# Binder design against a Tfx-family DNA-binding protein from Methanoregula

A phenylalanine on one of the target's helices is the landmark of this site: an aromatic ring offered to the binder, with hydrophobic and charged residues around it. The target is a Tfx-family DNA-binding protein from Methanoregula, possibly a single domain of it. The binder is a 69-residue minibinder. Every structure here is a model, and every binding effect, however plausible, is a prediction and not a measurement.

Target sequence: MLKKNSILTNRQKEVLRYRRDGLAQWQVAQILNVSESAISVVERAAKKNIRLAKKTLDAFYTMDARFFCTIKEGANLFEAIVMIADEANKAGFTITADPVELVRQLRTENPECINDQAVRGYIKVFIRDNGQVYFECFYE

Starting binder sequence: DDLEKKEERKQKIFYEYIEEVGDLNSEEIKDMLNKVKYFRKIAKEEGVASKLFLKFIDLFIDSLEKKLQ

A model of the two together, with the target as the first chain:
Amino acid sequence: MLKKNSILTNRQKEVLRYRRDGLAQWQVAQILNVSESAISVVERAAKKNIRLAKKTLDAFYTMDARFFCTIKEGANLFEAIVMIADEANKAGFTITADPVELVRQLRTENPECINDQAVRGYIKVFIRDNGQVYFECFYE
Amino acid sequence: DDLEKKEERKQKIFYEYIEEVGDLNSEEIKDMLNKVKYFRKIAKEEGVASKLFLKFIDLFIDSLEKKLQ
């Protein structure tokens, strides 16, 4: 049995390495003798795996984080941050990240639940005692 | 409906404008504060910013001012 040291396939690692080195997808396609479309699919899958791995680690390290509030479907990202700030103030918590960092975190860590400036499905917000915020995206 | 689209454009411009807030020094924070306060004033006067969006801007201004203390 081959020992796995990553959830990224060897092909995914190879594509990401070329991209980090500055090559465009069409250049990677030429090197690997495949279509640009094939590279795009591989890279998208690789980035999804990286995002899921990060979410898995965040979930593990925040298992004792407290549920704080829910961001409802259709909510605007700016509205969501206002709601989180209001709930934190009511509960006596201090959130360490500034409002723009929270928007960035929400958008970049949950792209599946973000459509332009709005939330699809719903997002549970968790907060640790040190003021760190964690988002858990749900949609069906 | 037309107002919703105008606000959406304003919000997108605002986000693109402040995307690089991260590691700002004191002079950059002061410059950002001036720009954001002006943006808020114009957006409010033109009636293209919702109550919630203005409140978000106020939270951001508060955060920047605390960083200067």
């Amino acid at each position: 049995m081959l020992k796995k040291n990553s959830i990224l396939t060897n092909r995914q690692k190879e594509v990401l390495r070329y991209r980090r080195d500055g090559l465009a997808q069409w250049q990677v396609a030429q090197i690997l003798n495949v279509s640009e479309s094939a590279i795009s699919v591989v890279e998208r899958a690789a980035k999804k795996n990286i995002r899921l791995a990060k979410k898995t680690l965040d979930a593990f390290y925040t298992m004792d984080a407290r549920f704080f509030c829910t961001i409802k479907e259709g909510a605007n990202l700016f509205e969501a941050i206002v709601m989180i700030a209001d709930e934190a103030n009511k509960a006596g918590f201090t959130i360490t990240a500034d409002p723009v960092e929270l928007v960035r975190q929400l958008r970049t860590e949950n792209p599946e639940c973000i459509n332009d400036q709005a939330v699809r499905g719903y997002i549970k917000v968790f907060i640790r005692d040190n003021g760190q915020v964690y988002f858990e995206c749900f949609y069906e | 409906d037309d107002l919703e689209k105008k606000e959406e454009r304003k919000q997108k411009i605002f986000y693109e404008y402040i995307e690089e807030v991260g590691d700002l020094n004191s002079e950059e924070i002061k410059d950002m504060l001036n720009k954001v306060k002006y943006f808020r004033k114009i957006a409010k006067e033109e009636g293209v910013a919702s109550k919630l969006f203005l409140k978000f801007i106020d939270l951001f201004i508060d955060s920047l001012e605390k960083k200067l203390q």

The landmark is the target's Phe78. Near it lie the target's Ile81, Val82, Pro99, Val100 and Val103, which are hydrophobic, and a charged rim that includes Glu79, Asp86, Asp98, Arg104 and Arg107. The starting binder meets this surface with helices 1 and 3. From helix 1, Gln11, Phe14 and Tyr15 reach Phe78. From helix 3, Phe56 sits in the hydrophobic patch, flanked by Leu52, Phe53, Leu59 and Phe60, while Lys55 and Lys67 form salt bridges with the target's Asp86 and Asp98.

Each variant below is built on the incumbent, the best design so far, and is compared with it.

## 1. F56N and L59R

This variant makes two swaps in helix 3, F56N and L59R, and is predicted to be severely damaging. The incumbent stays. Phe56 packs against the target's Phe78, Ile81, Val82, Pro99 and Val103, and Leu59 against Val82 and Pro99. The model finds no dependable placement for the asparagine or the arginine, so their contacts cannot be described. A likely reason for the loss is that polar asparagine is a poor replacement for an aromatic ring in a hydrophobic patch.

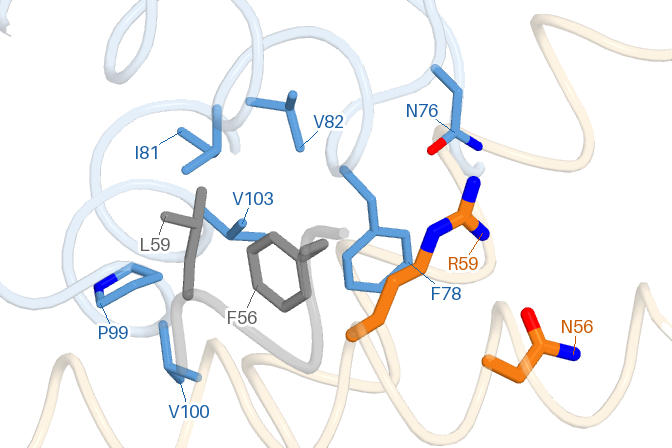
Close-up of F56N and L59R laid onto the earlier design's pose, with the old side chains in gray, the new ones in orange and target residues including Phe78, Val82 and Pro99 in blue. Only one of the repeated predictions is pictured each time, with dashes for its possible hydrogen bonds; only those that persist from model to model count as bonds in the text.

## 2. L59Y and F60I

Two neighbours in helix 3 change together, L59Y and F60I. The modelled interface deteriorates, and the incumbent is kept. Leu59 packs on the target's Val82 and Pro99, while Phe60 packs on Val100. Neither new side chain settles reliably. Isoleucine is still hydrophobic but lacks the ring of phenylalanine, which may weaken the contact with Val100. The larger tyrosine could equally be at fault.

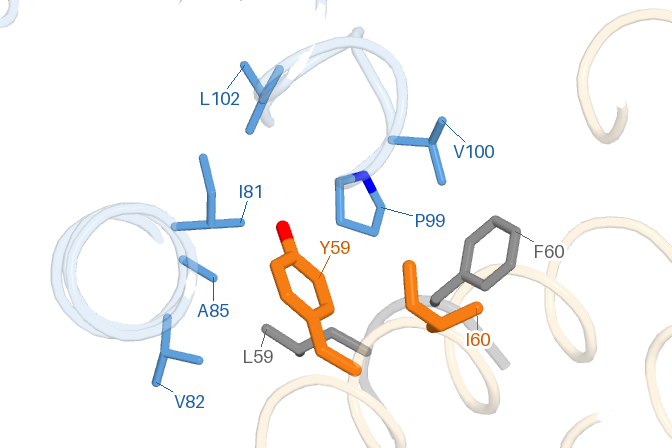
Close-up of L59Y and F60I, with the target's Val82, Pro99 and Val100 among the residues drawn.

## 3. L52S and F56L

With L52S and F56L, again both in helix 3, predicted affinity falls, so neither swap is carried forward. Leu52 packs on the target's Glu79, at the edge of the site, and Phe56 fills the patch between Phe78 and Pro99. The replacements have no trustworthy pose. Both are smaller than the residues they replace, so lost hydrophobic contact is a reasonable inference, though the share owed to each is unknown.

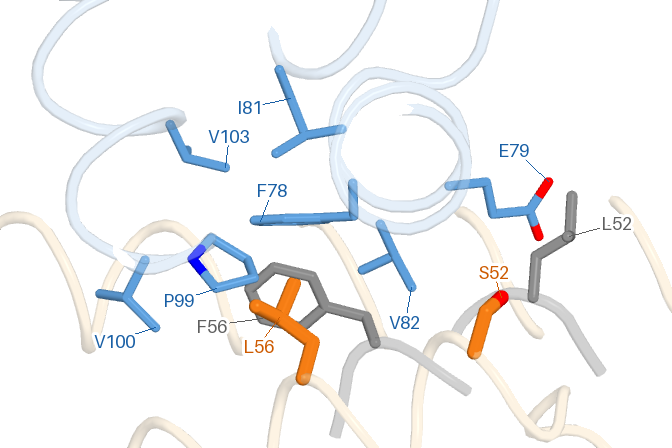
Close-up of L52S and F56L, with the target's Phe78, Glu79, Val82 and Pro99 among the residues drawn.

## 4. K55A and L59I

The swaps K55A and L59I are predicted to diminish binding, and the incumbent remains in place. Lys55, in helix 3, does two jobs: it packs on the target's Val82 and forms a salt bridge with Asp86. Leu59 packs on Val82 and Pro99. The model is unsure where the new residues go. Alanine has no charge to offer Asp86, which probably accounts for part of the loss. Isoleucine is a milder change, but it is not tested separately.

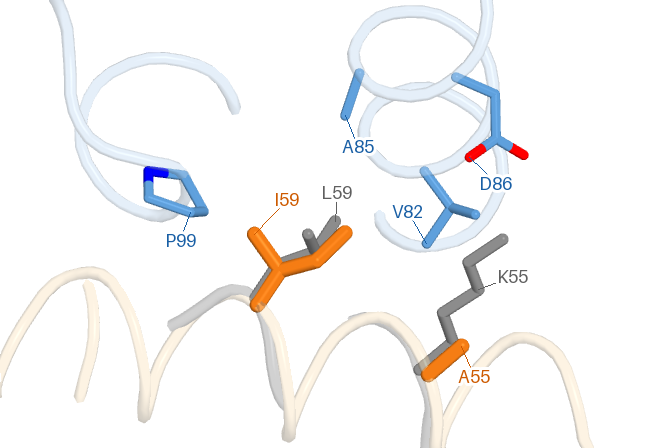
Close-up of K55A and L59I laid onto the earlier design's pose, with the target's Val82, Asp86 and Pro99 among the residues drawn.

## 5. E8L and I18V

Here both swaps fall in helix 1, E8L and I18V. The pair is predicted to be tolerated: binding comes out about level, and the incumbent stays. Glu8 has no steady contact with the target, and Leu8 only grazes Gln117. Ile18 lightly touches the target's Val100 and Arg104, while Val18 makes similarly light contact with Phe78, Val103 and Arg104. Contacts this slight on both sides of the comparison fit a result that hardly moves.

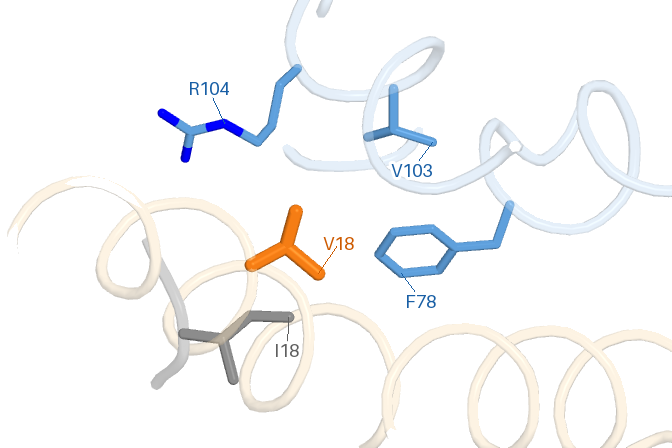
Close-up of I18V with the old binder laid onto the new pose, showing the target's Phe78, Val103 and Arg104.

## 6. L52K, L59F and F60L

Three helix 3 swaps arrive at once, L52K, L59F and F60L, and predicted affinity falls steeply. The incumbent is unchanged. The residues replaced are Leu52, which packs on the target's Glu79, Leu59, on Val82 and Pro99, and Phe60, on Val100. None of the new side chains can be placed with assurance. One plausible contributor is F60L, which gives up an aromatic ring facing Val100, but three simultaneous swaps leave the cause open.

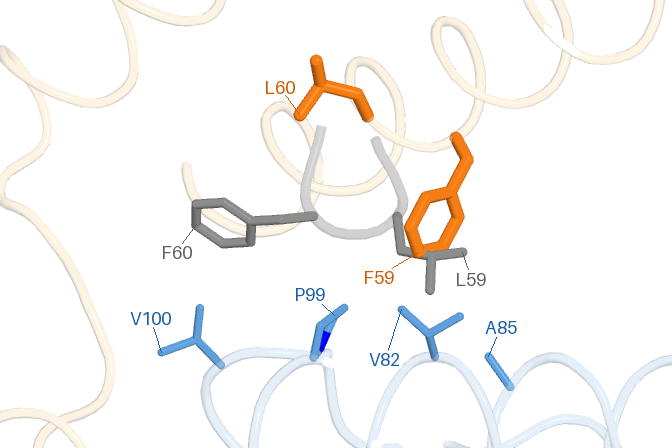
Close-up of L59F and F60L laid onto the earlier design's pose, with the target's Val82, Ala85, Pro99 and Val100 drawn.

## 7. Q11E, F53M and F60E

This variant combines Q11E in helix 1 with F53M and F60E in helix 3. It is predicted to be strongly damaging, and the incumbent holds. Gln11 hydrogen-bonds to the target's Asn76 and packs on Phe78, Phe53 also packs on Phe78, and Phe60 covers Val100. Where the replacements would sit is unclear. Glutamate at position 60 sets a negative charge against hydrophobic Val100, the most obvious mismatch of the three.

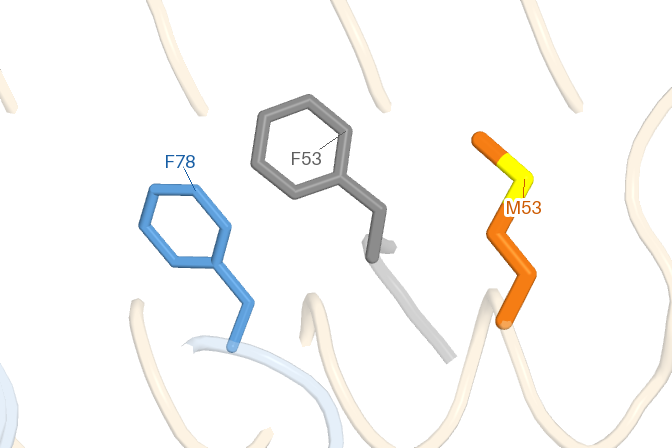
Close-up of F53M laid onto the earlier design's pose, with the target's Phe78 drawn.

## 8. L52K and K67D

L52K and K67D sit at opposite ends of the helix 3 contact surface. Together they are predicted to diminish binding greatly, so the incumbent is retained. Leu52 packs on the target's Glu79, and Lys67 forms a salt bridge with Asp98. The new side chains lack a reliable pose. K67D turns an attraction into a likely repulsion, since aspartate would face the target's own aspartate. Lys52 could in principle suit Glu79, but any such benefit does not rescue the pair.

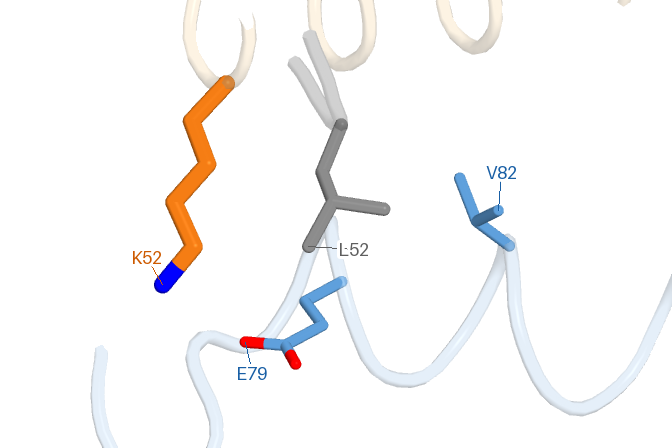
Close-up of L52K laid onto the earlier design's pose, with the target's Glu79 and Val82 drawn.

## 9. Y15D and K67R

One swap falls in each helix, Y15D in helix 1 and K67R in helix 3, and the modelled interface deteriorates. The incumbent stays. Tyr15 packs on the target's Phe78, while Lys67 pairs with Asp98. No firm placement emerges for either replacement. Arginine keeps the positive charge, and aspartate exchanges an aromatic ring for a negative charge close to Arg107. The contacts do not show which swap is responsible.

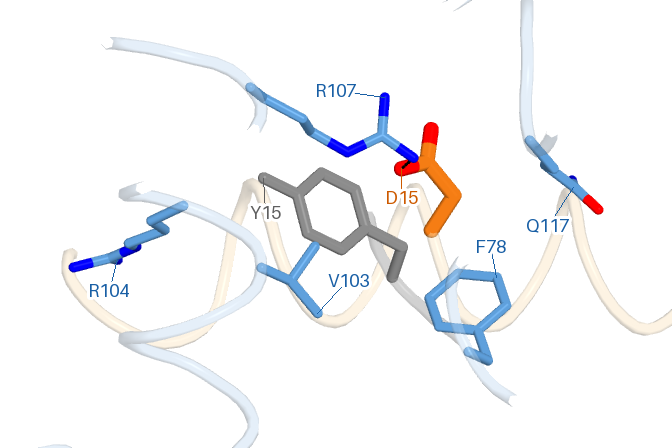
Close-up of Y15D, with the target's Phe78, Arg104, Arg107 and Gln117 among the residues drawn.

## 10. Y15A and V21S

Both swaps, Y15A and V21S, are in helix 1. The variant is predicted to be advantageous and becomes the new incumbent, carrying Ala15 and Ser21 forward. Tyr15 packs on the target's Phe78, whereas Ala15 only brushes Phe78, Arg107 and Gln117. Val21 lightly touches Val100 and Arg104, and Ser21 hydrogen-bonds to Arg104. That polar partner for a charged arginine is a likely source of the gain. Elsewhere, Leu52 now packs on Met83 and Phe56 on Val100, while Leu59 loses its contact with Val82.

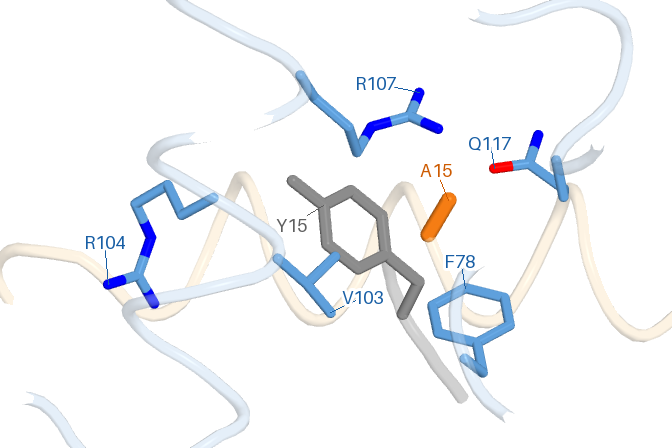
Close-up of Y15A, with the target's Phe78, Arg104, Arg107 and Gln117 among the residues drawn.

## 11. S21K and K55L

The next variant pairs S21K in helix 1 with K55L in helix 3. Predicted affinity falls heavily, and the incumbent keeps both original residues. Ser21 hydrogen-bonds to the target's Arg104, and Lys55 packs on Val82, close to Asp86. The model offers no clear pose for either new side chain. Charge gives a simple reading of both swaps: Lys21 would bring a positive charge towards Arg104, and Leu55 has none to offer Asp86.

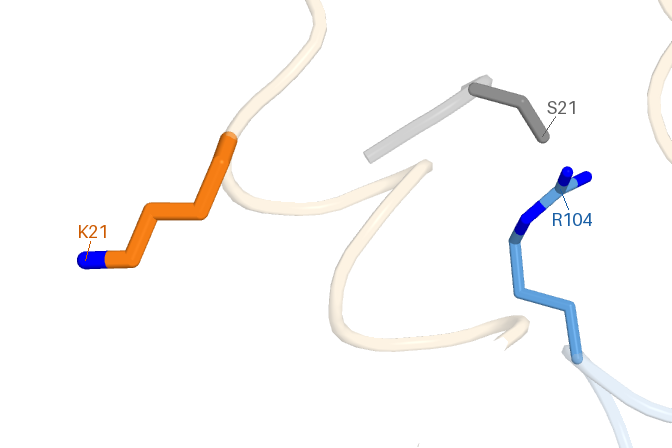
Close-up of S21K laid onto the earlier design's pose, with the target's Arg104 drawn.

## 12. G22K and L59H

G22K lies in the loop after helix 1, and L59H in helix 3. The pair is predicted to boost binding by a large margin, and the variant becomes the incumbent with Lys22 and His59. The contacts hardly change. Gly22 and Lys22 both just touch the target's Arg104, and Leu59 and His59 both pack on Pro99. Ser63 even loses a hydrogen bond to Asp98. The contacts therefore do not explain the size of the gain, and neither swap can claim it.

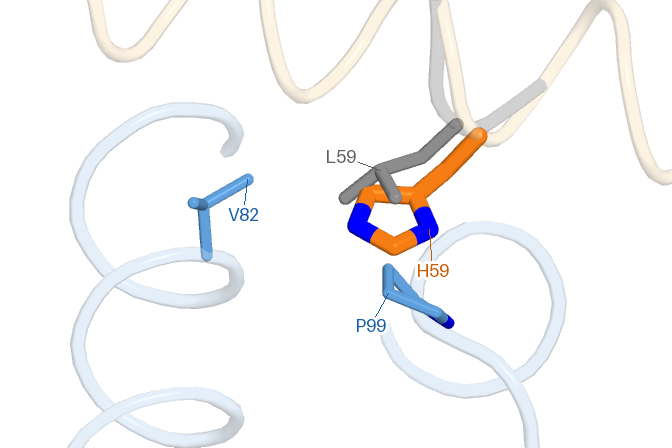
Close-up of L59H, with the target's Val82 and Pro99 drawn.

## 13. I18V, S63N and K66R

I18V in helix 1 joins S63N and K66R in helix 3, and the modelled interface deteriorates markedly. The incumbent stays. Ile18 packs on the target's Phe78 and Arg104 and makes a backbone hydrogen bond to Arg104; Val18 keeps only that hydrogen bond. Asn63 gains a hydrogen bond to Asp98 and packs on Val100, where Ser63 had light contact. Arg66 adds a salt bridge with Asp98, which Lys66 lacks. Lys12 gains contact with Asp116, and Phe56 loses Ile81. With so much gained, the contacts do not account for the loss.

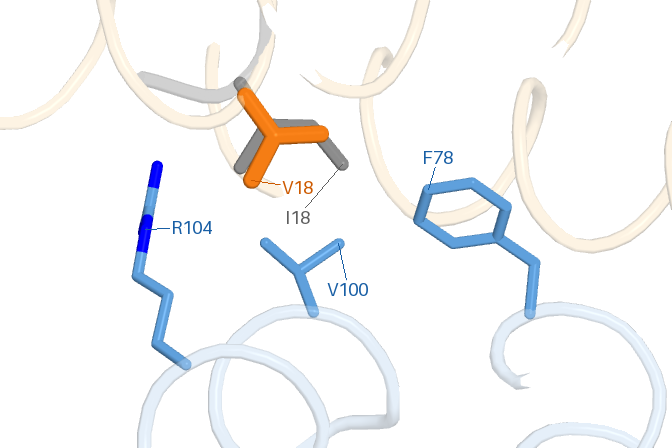
Close-up of I18V, with the target's Phe78, Val100 and Arg104 drawn.

## 14. A15N, F56W and H59N

A15N in helix 1 is combined with F56W and H59N in helix 3. The variant is predicted to be severely damaging, and none of its swaps is adopted. Ala15 makes light contact with the target's Phe78, Arg107 and Gln117. Phe56 packs on Phe78, Ile81, Val82, Pro99, Val100 and Val103, and His59 on Pro99. The three replacements cannot be positioned reliably. Tryptophan is aromatic but bulkier than phenylalanine, so it may not fit among so many neighbours.

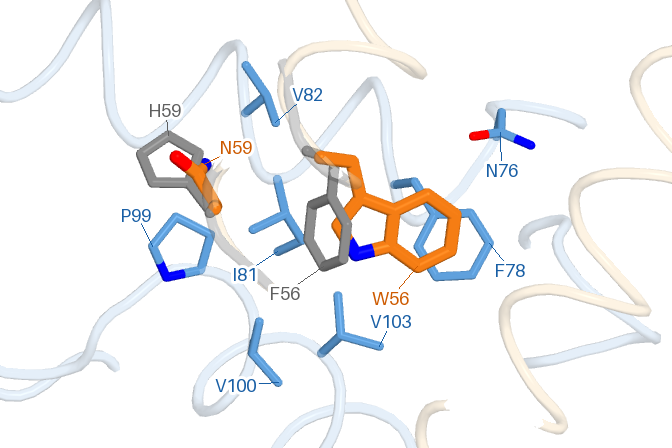
Close-up of F56W and H59N laid onto the earlier design's pose, with the target's Phe78, Val82, Pro99 and Val100 among the residues drawn.

## 15. Q11Y, F14L and A15D

Three helix 1 swaps, Q11Y, F14L and A15D, face the target's Phe78 together. Predicted affinity rises, and the variant takes over as the incumbent with all three. Gln11 hydrogen-bonds to the target's Asn76 and packs on Phe78; Tyr11 gives up that hydrogen bond but packs on Asn76, Phe78 and Gln117. Leu14 still packs on Phe78, as Phe14 does. Ala15 has only light contacts, whereas Asp15 packs on Phe78 and Gln117, hydrogen-bonds to Gln117 and forms a salt bridge with Arg107. Phe56 loses Ile81. The new pairing of opposite charges probably helps, although Y15D fails earlier alongside K67R, so its surroundings may matter.

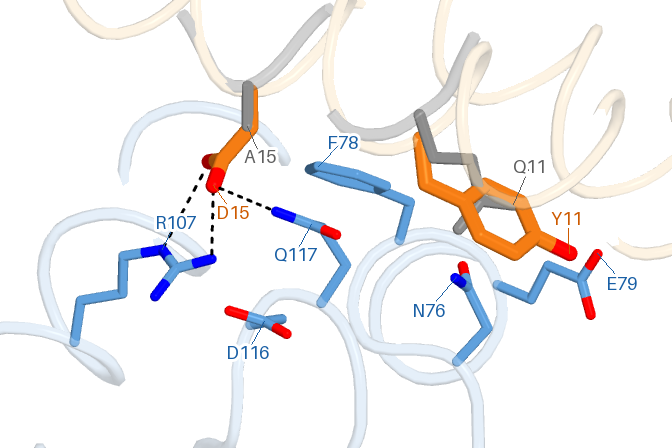
Close-up of Q11Y and A15D, with the target's Asn76, Phe78, Arg107 and Gln117 among the residues drawn.

## 16. L52Y and F60L

L52Y and F60L both lie in helix 3, and they are predicted to diminish binding severely. The incumbent stands. Leu52 packs on the target's Glu79; Tyr52 does too and adds Met83. Phe60 and Leu60 both pack on Val100. On contacts alone the variant looks sound, so they do not explain the drop. The loss of the aromatic ring at position 60 is one possible factor.

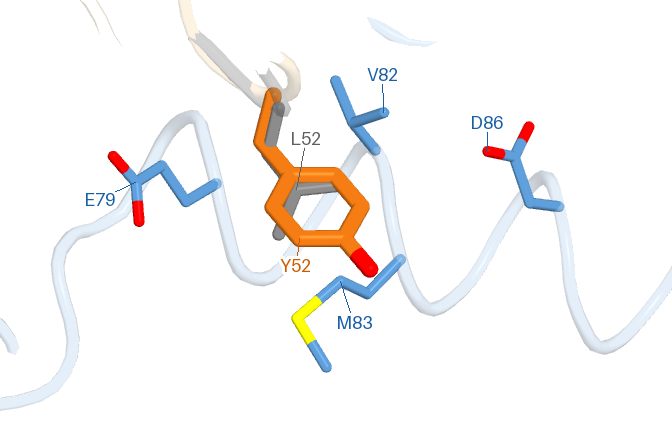
Close-up of L52Y, with the target's Glu79, Val82, Met83 and Asp86 drawn.

## 17. L14D and F60L

This time L14D in helix 1 accompanies F60L in helix 3. The modelled interface deteriorates sharply, and the incumbent is kept. Leu14 packs on the target's Phe78 and Phe60 on Val100, but the new residues have no well-defined position. Aspartate at 14 would put a negative charge where a hydrophobic side chain meets an aromatic ring, a probable reason for much of the loss.

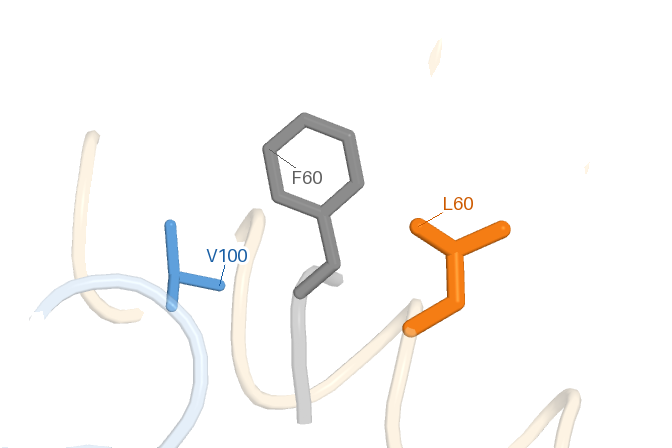
Close-up of F60L laid onto the earlier design's pose, with the target's Val100 drawn.

## 18. Y11F and S21F

Y11F and S21F, both in helix 1, each put a phenylalanine in place of a residue with a hydroxyl group. Predicted affinity falls far, and the incumbent stays. Tyr11 packs on the target's Asn76, Phe78 and Gln117, and Ser21 hydrogen-bonds to Arg104. Neither phenylalanine is placed with any certainty. Phe21 cannot make the side-chain hydrogen bond that serine can, which may cost the design its link to Arg104.

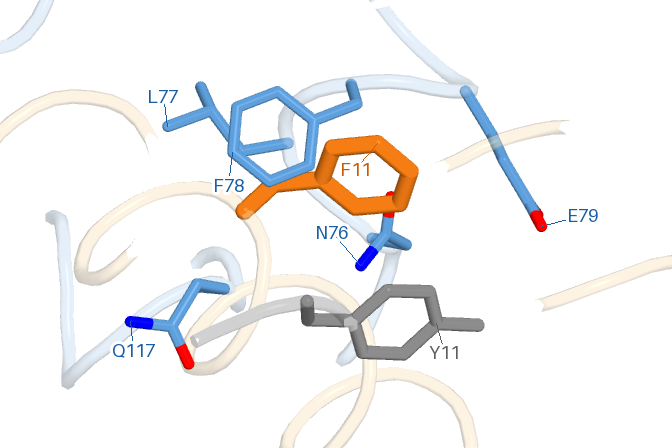
Close-up of Y11F laid onto the earlier design's pose, with the target's Asn76, Phe78, Glu79 and Gln117 among the residues drawn.

## The final design

The best design is the variant from section 15. It differs from the start by Q11Y, F14L, Y15D, V21S, G22K and L59H, and its predicted binding is far better.

Final binder sequence: DDLEKKEERKYKILDEYIEESKDLNSEEIKDMLNKVKYFRKIAKEEGVASKLFLKFIDHFIDSLEKKLQ

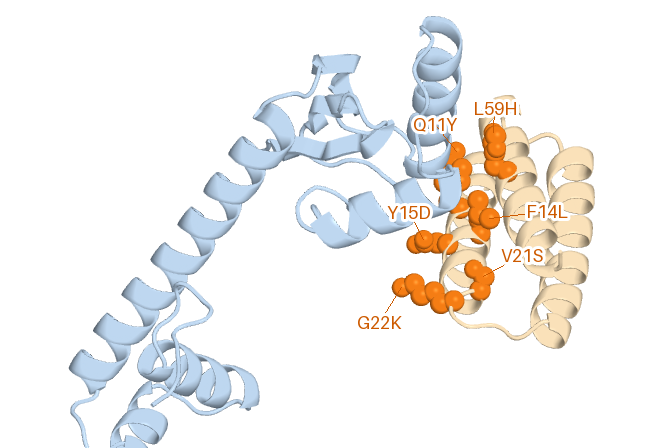
The whole final complex, with the target in pale blue, the binder in pale orange and the side chains that differ from the start as orange spheres.

## What this target wants from a binder

The predictions favor a hydrophobic core ringed by matched polar and charged contacts. Every variant combines swaps, so the lessons for single positions are inferences.

In the core, position 56 favors phenylalanine: asparagine, leucine and tryptophan all appear in losing variants. Position 60 also favors phenylalanine, against the target's Val100, since isoleucine, leucine and glutamate each accompany a loss. Around the target's Phe78, the predictions support a tyrosine at 11, a leucine or phenylalanine at 14, and the existing Phe53. An aspartate at 14 is best avoided. Leu52 is worth keeping beside Glu79, as serine, lysine and tyrosine bring no gain there.

At the rim, charge and polarity should answer the target. Lys55 suits Asp86, and a small polar serine at 21 suits Arg104, where lysine and phenylalanine fare badly in company. Asp15 pairs with Arg107 in the final design, though aspartate there also appears in a losing variant. Near Asp98, Ser63 supplies a hydrogen bond in the final model, and a negative charge at 67 looks unwise.

Some positions stay uncertain. His59 and Lys22 arrive together with a large predicted gain that the contacts do not explain. Valine at 18 is tolerated in one variant and part of a heavy loss in another, so isoleucine is the safer choice. Extra contacts are no guarantee either: the variants with S63N and L52Y gain some and are still predicted to bind far less well.